# Side-chain swaps in a nanobody against a helix-turn-helix regulator

The target is a bacterial helix-turn-helix transcriptional regulator.

Target sequence: METWMAQPDLDEIDVATILQALADPTRLRIVRLLDQVEEATCTALDLPVKVSTVSHHVNILRHSGVVSTRIEGTSRPSRLRRDDLERRFPGLLSSILTAKPPRDSEEPTALSKPG

Starting nanobody, numbered sequentially along the chain: EVQLLESGGGEVQPGGSLRLSCAASGFTFSDSDMSWYRQAPGKQREWVSVISWWGERAYAESVKGRFTISRDNAKNTLYLQMSSLRAEDTAVYYCAKAKQRSGRGPGPSDYYWGQGTLVTVKP

Predicted complex (target, then binder):
């Protein structure tokens, strides 16, 4: 029924690959938003970058094994591979996502950085 | 005890605007991700928008460009500014706060809910 874009077998993915995928501030924001919903398209994510940039980062996350992307007509919603990641790397995703950002994270560095 | 109280619903003409508010108490609002959901008669509750405690936002495709989620941490209040309203936006709107993370993603049992506020867009 559902068609999914190609994604790696997590048994073949080293934890370093996951950590590298999540070390980017934009990719971490994407993952945090995806954690709050069942799935979302790139246009659903209100980030201070172009949709094509969001799509680029989602592709990186998919190739690392962090997200799955479903094909639904012209729509490409993505979701976290929660159960797969928990099975392969117990506690990893949840620890990263429950970690609070630094107290000064409200600074407008990524969301609304002035020129 | 977590308490969420929505307000600002009402009747509006197509193309009109409304601003919903959700007064929150019983938790550290500024540390919480907050969501709006809605439920039309005879339909399942559906996600509308989320704002992270950082201020990062996402919107359902059906409302993007028309609805704006925002928060005022000093007032412990979540907002939903709705514009260009359509008949299909008629629903009870619910403020939601996640209870805790689960490994299976967000479901209705994973949230604290307010009692809802009715928005009616007249034909």
């Amino acid at each position: 029924m559902e068609t999914w874009m190609a994604q790696p077998d997590l048994d073949e993915i080293d934890v370093a690959t996951i950590l590298q995928a999540l070390a980017d501030p934009t990719r971490l924001r994407i993952v945090r938003l995806l954690d709050q919903v069942e799935e979302a398209t790139c246009t659903a994510l209100d980030l201070p970058v172009k949709v094509s940039t969001v799509s680029h980062h989602v592709n990186i996350l998919r190739h690392s094994g962090v997200v799955s992307t479903r094909i639904e007509g012209t729509s490409r919603p993505s979701r976290l591979r929660r159960d797969d990641l928990e099975r392969r790397f117990p506690g990893l995703l949840s620890s990263i996502l429950t970690a609070k950002p630094p107290r000064d994270s409200e600074e407008p560095t990524a969301l609304s950085k002035p020129g | 005890e977590v308490q969420l109280l929505e307000s600002g619903g009402g009747e509006v003409q197509p193309g009109g605007s409304l601003r919903l508010s959700c007064a929150a108490s019983g938790f550290t609002f500024s540390d919480s991700d907050m969501s709006w959901y809605r439920q039309a008669p005879g339909k399942q509750r559906e996600w509308v928008s989320v704002i992270s405690w950082w201020g990062e936002r996402a919107y359902a495709e059906s409302v993007k460009g028309r609805f704006t989620i925002s928060r005022d941490n000093a007032k412990n209040t979540l907002y939903l500014q709705m514009s260009s309203l359509r008949a299909e936006d008629t629903a009870v709107y619910y403020c939601a706060k996640a209870k805790q993370r689960s490994g299976r993603g967000p479901g209705p049992s994973d949230y604290y809910w307010g009692q809802g506020t009715l928005v009616t867009v007249k034909p």

All structures and binding outcomes here come from computation, and none has been measured.

## Design 1: E56Q

In the binder's CDR2 loop, Glu56 forms a salt bridge with target Arg29 and touches target Leu33. What happens if it becomes glutamine?

Result: Computed binding goes down, and no reliable pose emerges. Glutamine has a similar shape but no charge, which suggests that Arg29 favors a negative partner.

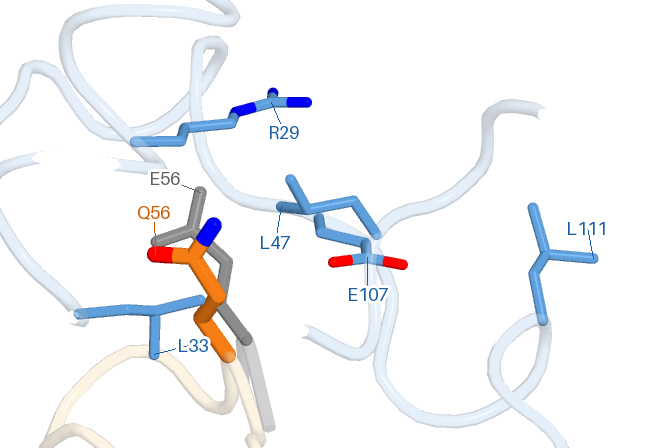
E56Q near target Arg29 and Leu33, with the old side chain gray, the new one orange and target residues blue. Only one of the repeated predictions is pictured each time, with dashes for its possible hydrogen bonds; the description keeps to bonds found in a majority of the models.

## Design 2: S102Y

Binder Ser102, in CDR3, has no lasting contact with the target. How does tyrosine fare here?

Result: The design ranks higher than the start and becomes the running best. Tyr102 lies against target Leu93, Ser94 and Leu97, while binder Arg104 gains contact with target Val37. The ring probably covers a largely nonpolar helix surface beyond serine's reach.

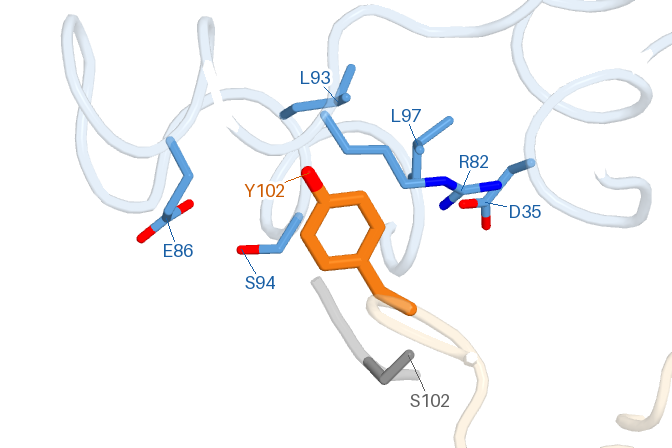
S102Y near target Leu93, Ser94 and Leu97, with the old binder laid onto the new pose.

## Design 3: R57Y

Binder Arg57, in CDR2, meets target Asp46 through both a salt bridge and a hydrogen bond between backbones. What does a swap to tyrosine do?

Result: It scores far below the running best. The pose is too uncertain to interpret, but losing the positive charge opposite Asp46 is a likely cause.

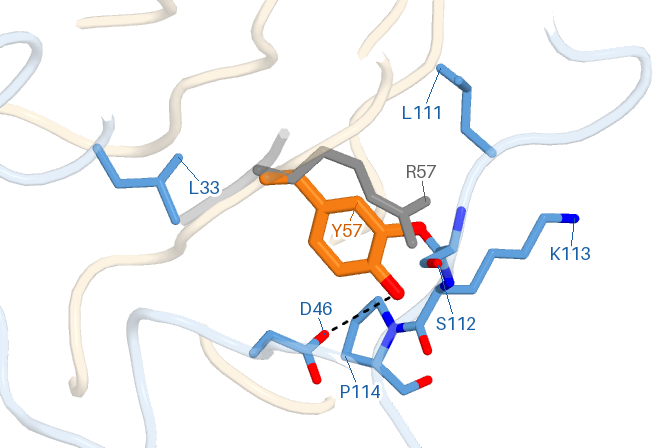
R57Y with target Leu33 and Asp46.

## Design 4: R101W

In CDR3, binder Arg101 rests against target Thr98. How does tryptophan compare?

Result: The swap is predicted to impair binding, and the binder cannot be placed reliably. A rigid double ring may fit poorly where flexible arginine can adapt, though no contacts are available to show this.

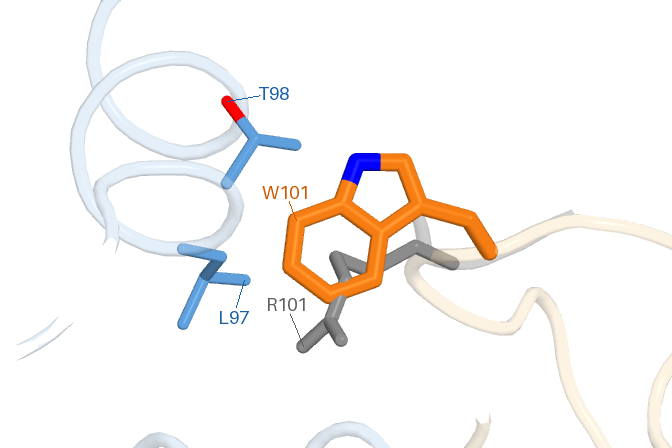
R101W beside target Leu97 and Thr98.

## Design 5: R57N

The running best still pairs its Arg57 with target Asp46. What if this residue becomes the small, polar asparagine?

Result: The design ranks lower and gives no dependable pose. With both a small and a large neutral replacement falling behind, arginine's charge and reach seem to matter.

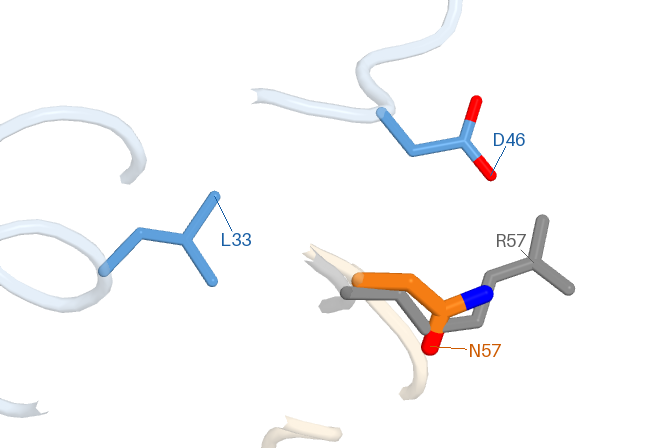
R57N near target Leu33 and Asp46.

## Design 6: Y102W

Binder Tyr102 covers target Leu93, Ser94 and Leu97. What follows from enlarging it to tryptophan?

Result: Computed binding is about the same, so tyrosine stays. Trp102 keeps those neighbors and also reaches target Asp35, Leu80 and Arg82, while binder Arg104 leaves target Val37. Either ring appears to suit this patch, and the wider contact brings no evident gain.

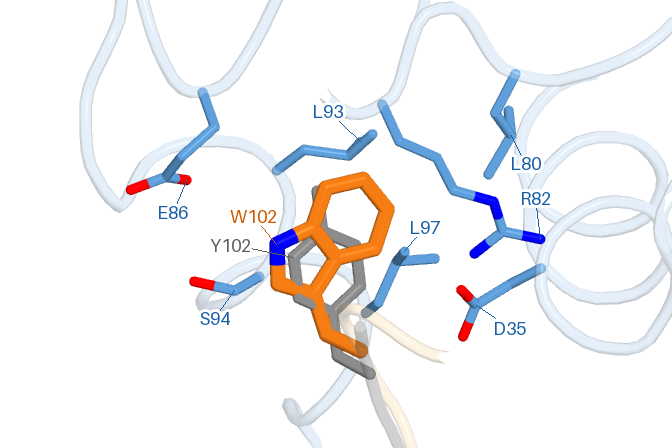
Y102W among target Asp35, Leu80, Arg82, Leu93, Ser94 and Leu97.

## Design 7: A58V

Binder Ala58, in CDR2, sits against target Leu45. What is the effect of valine, a larger nonpolar residue?

Result: Computed binding goes down sharply, with no trustworthy pose. Binder residues 57 and 59 both hydrogen-bond to the target backbone, so a branched side chain between them may push the chains apart.

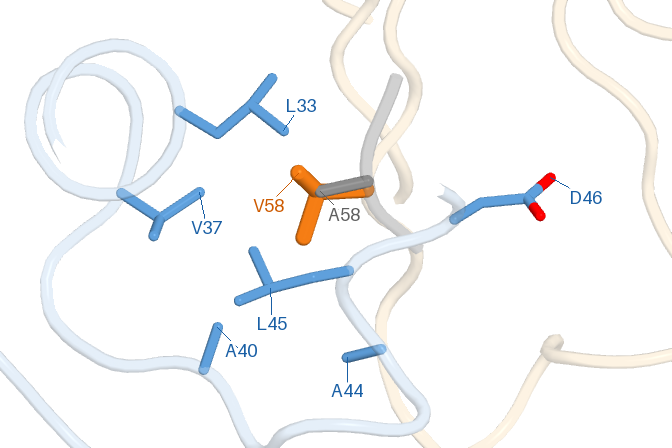
A58V near target Ala44, Leu45 and Asp46.

## Design 8: E56D

Binder Glu56 pairs with target Arg29 and touches target Leu33. How does aspartate, one carbon shorter, perform?

Result: The swap is predicted to improve binding and joins S102Y in the running best. Asp56 keeps the salt bridge and the Leu33 contact, although binder Arg104 loses touch with target Val37. The shorter chain may hold the same charge in place at a lower cost in flexibility.

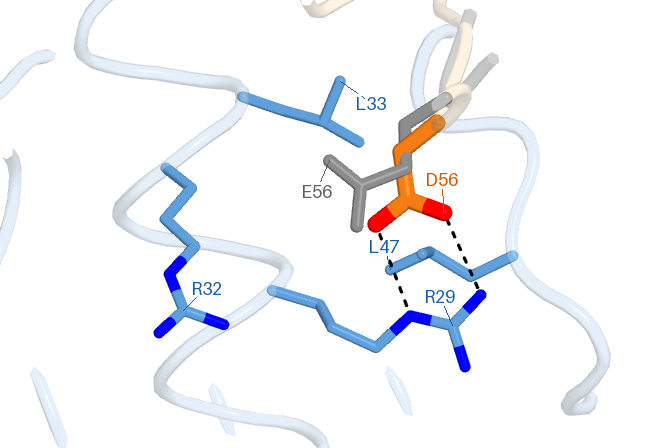
E56D with target Arg29, Arg32, Leu33 and Leu47.

## Design 9: S52R

Binder Ser52, in CDR2, makes no consistent contact with the target. What happens with arginine in its place?

Result: The design ranks far lower. Arg52 hydrogen-bonds to the backbone of target Arg32 and presses on that residue and on target Leu33 and Gln36. Contacts also shift at binder Lys64, Tyr102 and Gly103. Crowding, or positive charge close to target Arg32, may outweigh the added interactions.

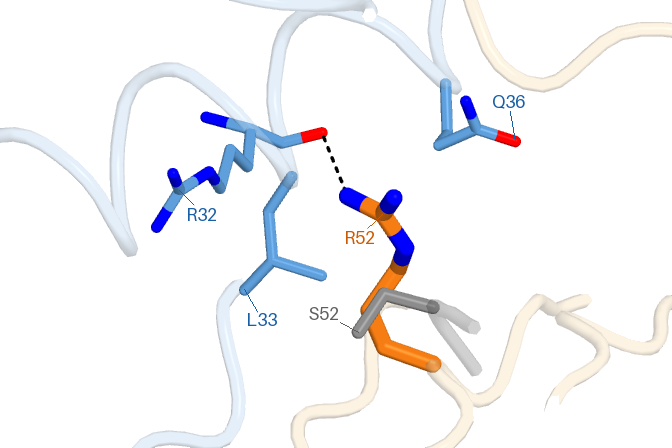
S52R beside target Arg32, Leu33 and Gln36.

## Design 10: R57Y

Binder Arg57 still forms its salt bridge with target Asp46. How does tyrosine fare now that the binder carries Asp56 next door?

Result: It again scores far below the running best. Tyr57 still touches Asp46 and keeps the backbone hydrogen bond, and binder Glu61 gains contact with target Thr41. The salt bridge is gone, which strengthens the inference that charge matters here.

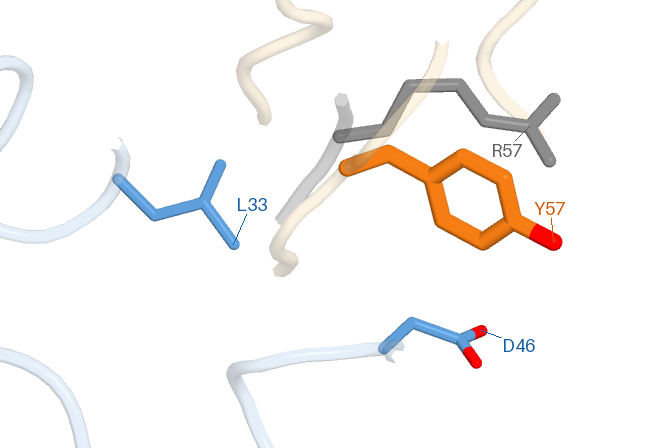
R57Y alongside target Leu33 and Asp46.

## Design 11: V50N

In CDR2, binder Val50 leans on target Gln36. What does asparagine, similar in size but polar, do here?

Result: The swap is predicted to diminish binding greatly. Asn50 keeps the contact and adds a hydrogen bond to the Gln36 backbone. That bond may not repay the cost of stripping water from an amide at a site suited to valine.

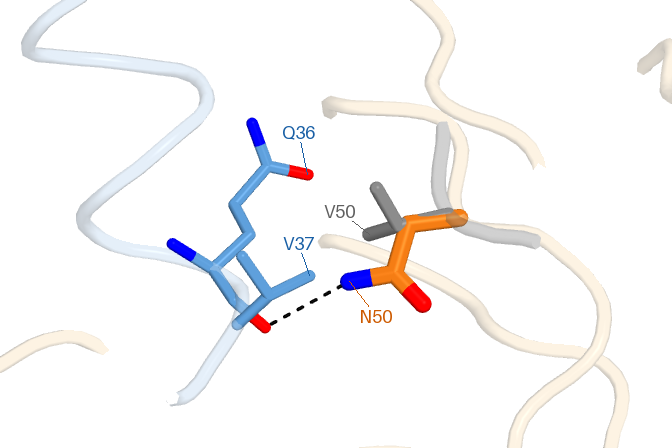
V50N next to target Gln36 and Val37.

## Design 12: R104G

In the running best, Arg104 of CDR3 only grazes target Arg82. What if glycine removes its side chain?

Result: The two designs rank about level, and arginine is kept. Gly104 just brushes target Asp35 and Arg82, so the side chain seems to contribute little in this setting.

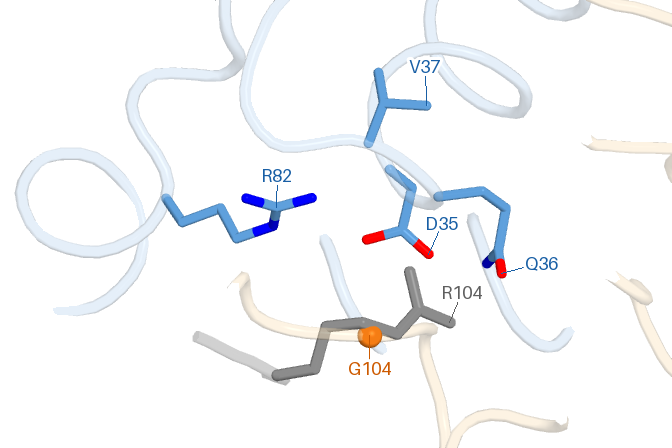
R104G near target Asp35 and Arg82.

## Design 13: D56T

Binder Asp56 forms a salt bridge with target Arg29 and contacts target Leu33. How does threonine, also short and polar, compare?

Result: Computed binding goes down steeply, and the pose is uncertain. As with glutamine, the missing negative charge is the likely reason, since shortness alone does not reproduce aspartate's effect.

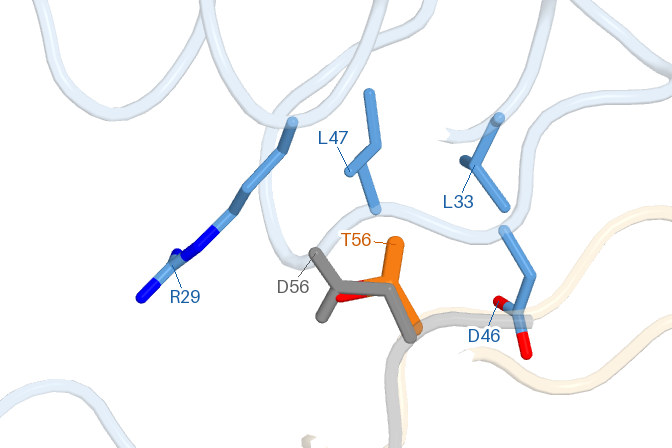
D56T with target Arg29, Leu33, Asp46 and Leu47.

## Design 14: P106V

Binder Pro106, in CDR3, lies against target Glu38 in the running best. What comes of a swap to valine?

Result: It is predicted to boost binding and is carried forward. Val106 touches target Val37 as well as Glu38. Its branched nonpolar side chain, on a backbone freed from proline's ring, may settle better against this target loop.

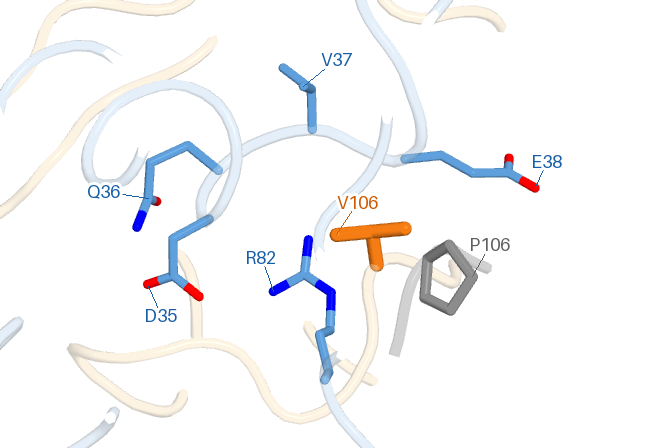
P106V beside target Val37 and Glu38.

## Design 15: Y59T

Binder Tyr59, in CDR2, shares a backbone hydrogen bond with target Ala44 and touches target Asp46. What happens when threonine replaces it?

Result: The design scores above the running best and takes its place. Thr59 keeps the backbone bond but gives up the Asp46 contact. In the binder's framework, Glu61 trades a hydrogen bond to the Ala44 backbone for contact with target Thr41 and Thr43, while Lys64 stops packing against Thr43. Binder Arg104 gains a salt bridge with target Asp35. Removing the ring may let the interface reseat, though the contacts do not single out a cause.

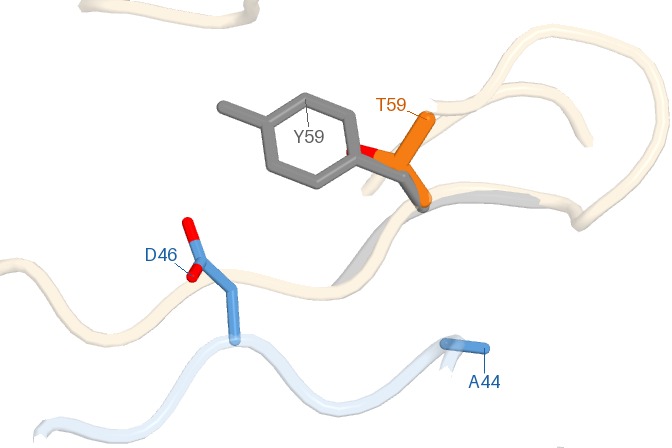
Y59T near target Ala44 and Asp46.

## Design 16: D56Y

Binder Asp56 now touches target Leu33 and Leu47 while pairing with target Arg29. How does tyrosine fare among these neighbors?

Result: The design ranks far lower, so aspartate stays. Tyr56 contacts target Arg29, Leu33 and Glu106, but offers Arg29 a hydrogen bond in place of the salt bridge. Binder Glu61, Arg104 and Val106 also lose interactions. Lost charge probably explains much of the drop, and the added bulk may disturb the wider fit.

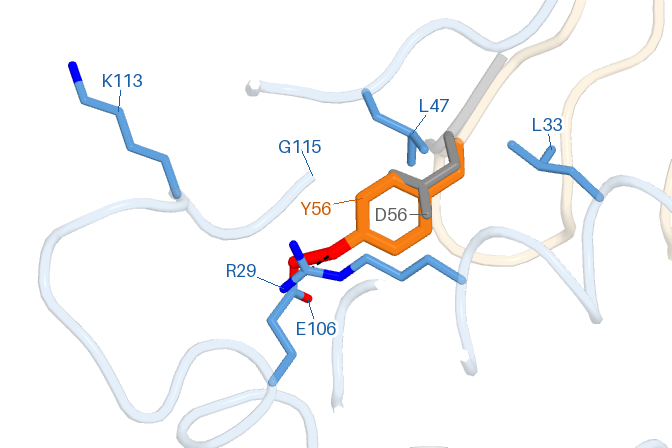
D56Y among target Arg29, Leu33, Leu47 and Glu106.

## E56D + Y59T + S102Y + P106V

The overall best is design 15, which carries these four swaps. It ranks far higher than the start, and its interface is predicted with confidence.

Final sequence: EVQLLESGGGEVQPGGSLRLSCAASGFTFSDSDMSWYRQAPGKQREWVSVISWWGDRATAESVKGRFTISRDNAKNTLYLQMSSLRAEDTAVYYCAKAKQRYGRGVGPSDYYWGQGTLVTVKP

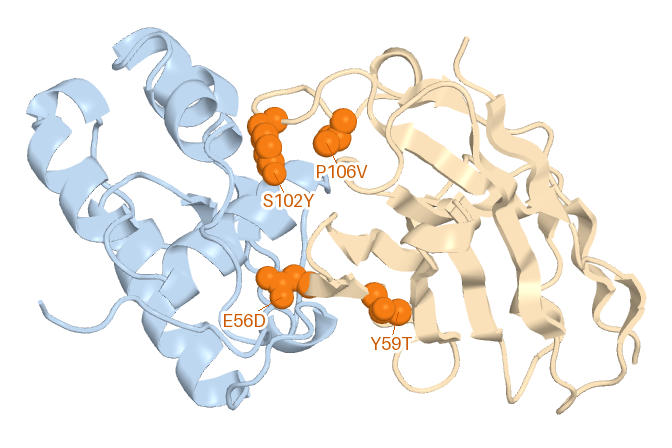
The whole final complex, with the target pale blue, the binder pale orange and the side chains that differ from the start as orange spheres.

## What this target wants from a binder

The predictions favor a CDR2 with complementary charges: a short acid at binder position 56 for target Arg29, and arginine at 57 for target Asp46. Backbone hydrogen bonds from binder positions 57 and 59 hold the target's Ala44 to Asp46 loop. Compact side chains are favored nearby, with alanine at 58, threonine at 59, serine at 52 and nonpolar valine at 50.

In CDR3, the predictions favor an aromatic ring at 102, which ends up against target Leu97 and Thr98, and valine at 106 against target Val37 and Glu38. Binder Asp33, Trp47, Trp53, Trp54, Glu61, Lys64 and Tyr111 also line the modelled interface, but no swap tests them.

The changes to avoid, by these predictions, are neutral residues at binder positions 56 or 57, added bulk at 52 or 58, asparagine at 50 and tryptophan at 101. Extra contacts alone are a poor guide, since several swaps add them while computed binding stays level or goes down.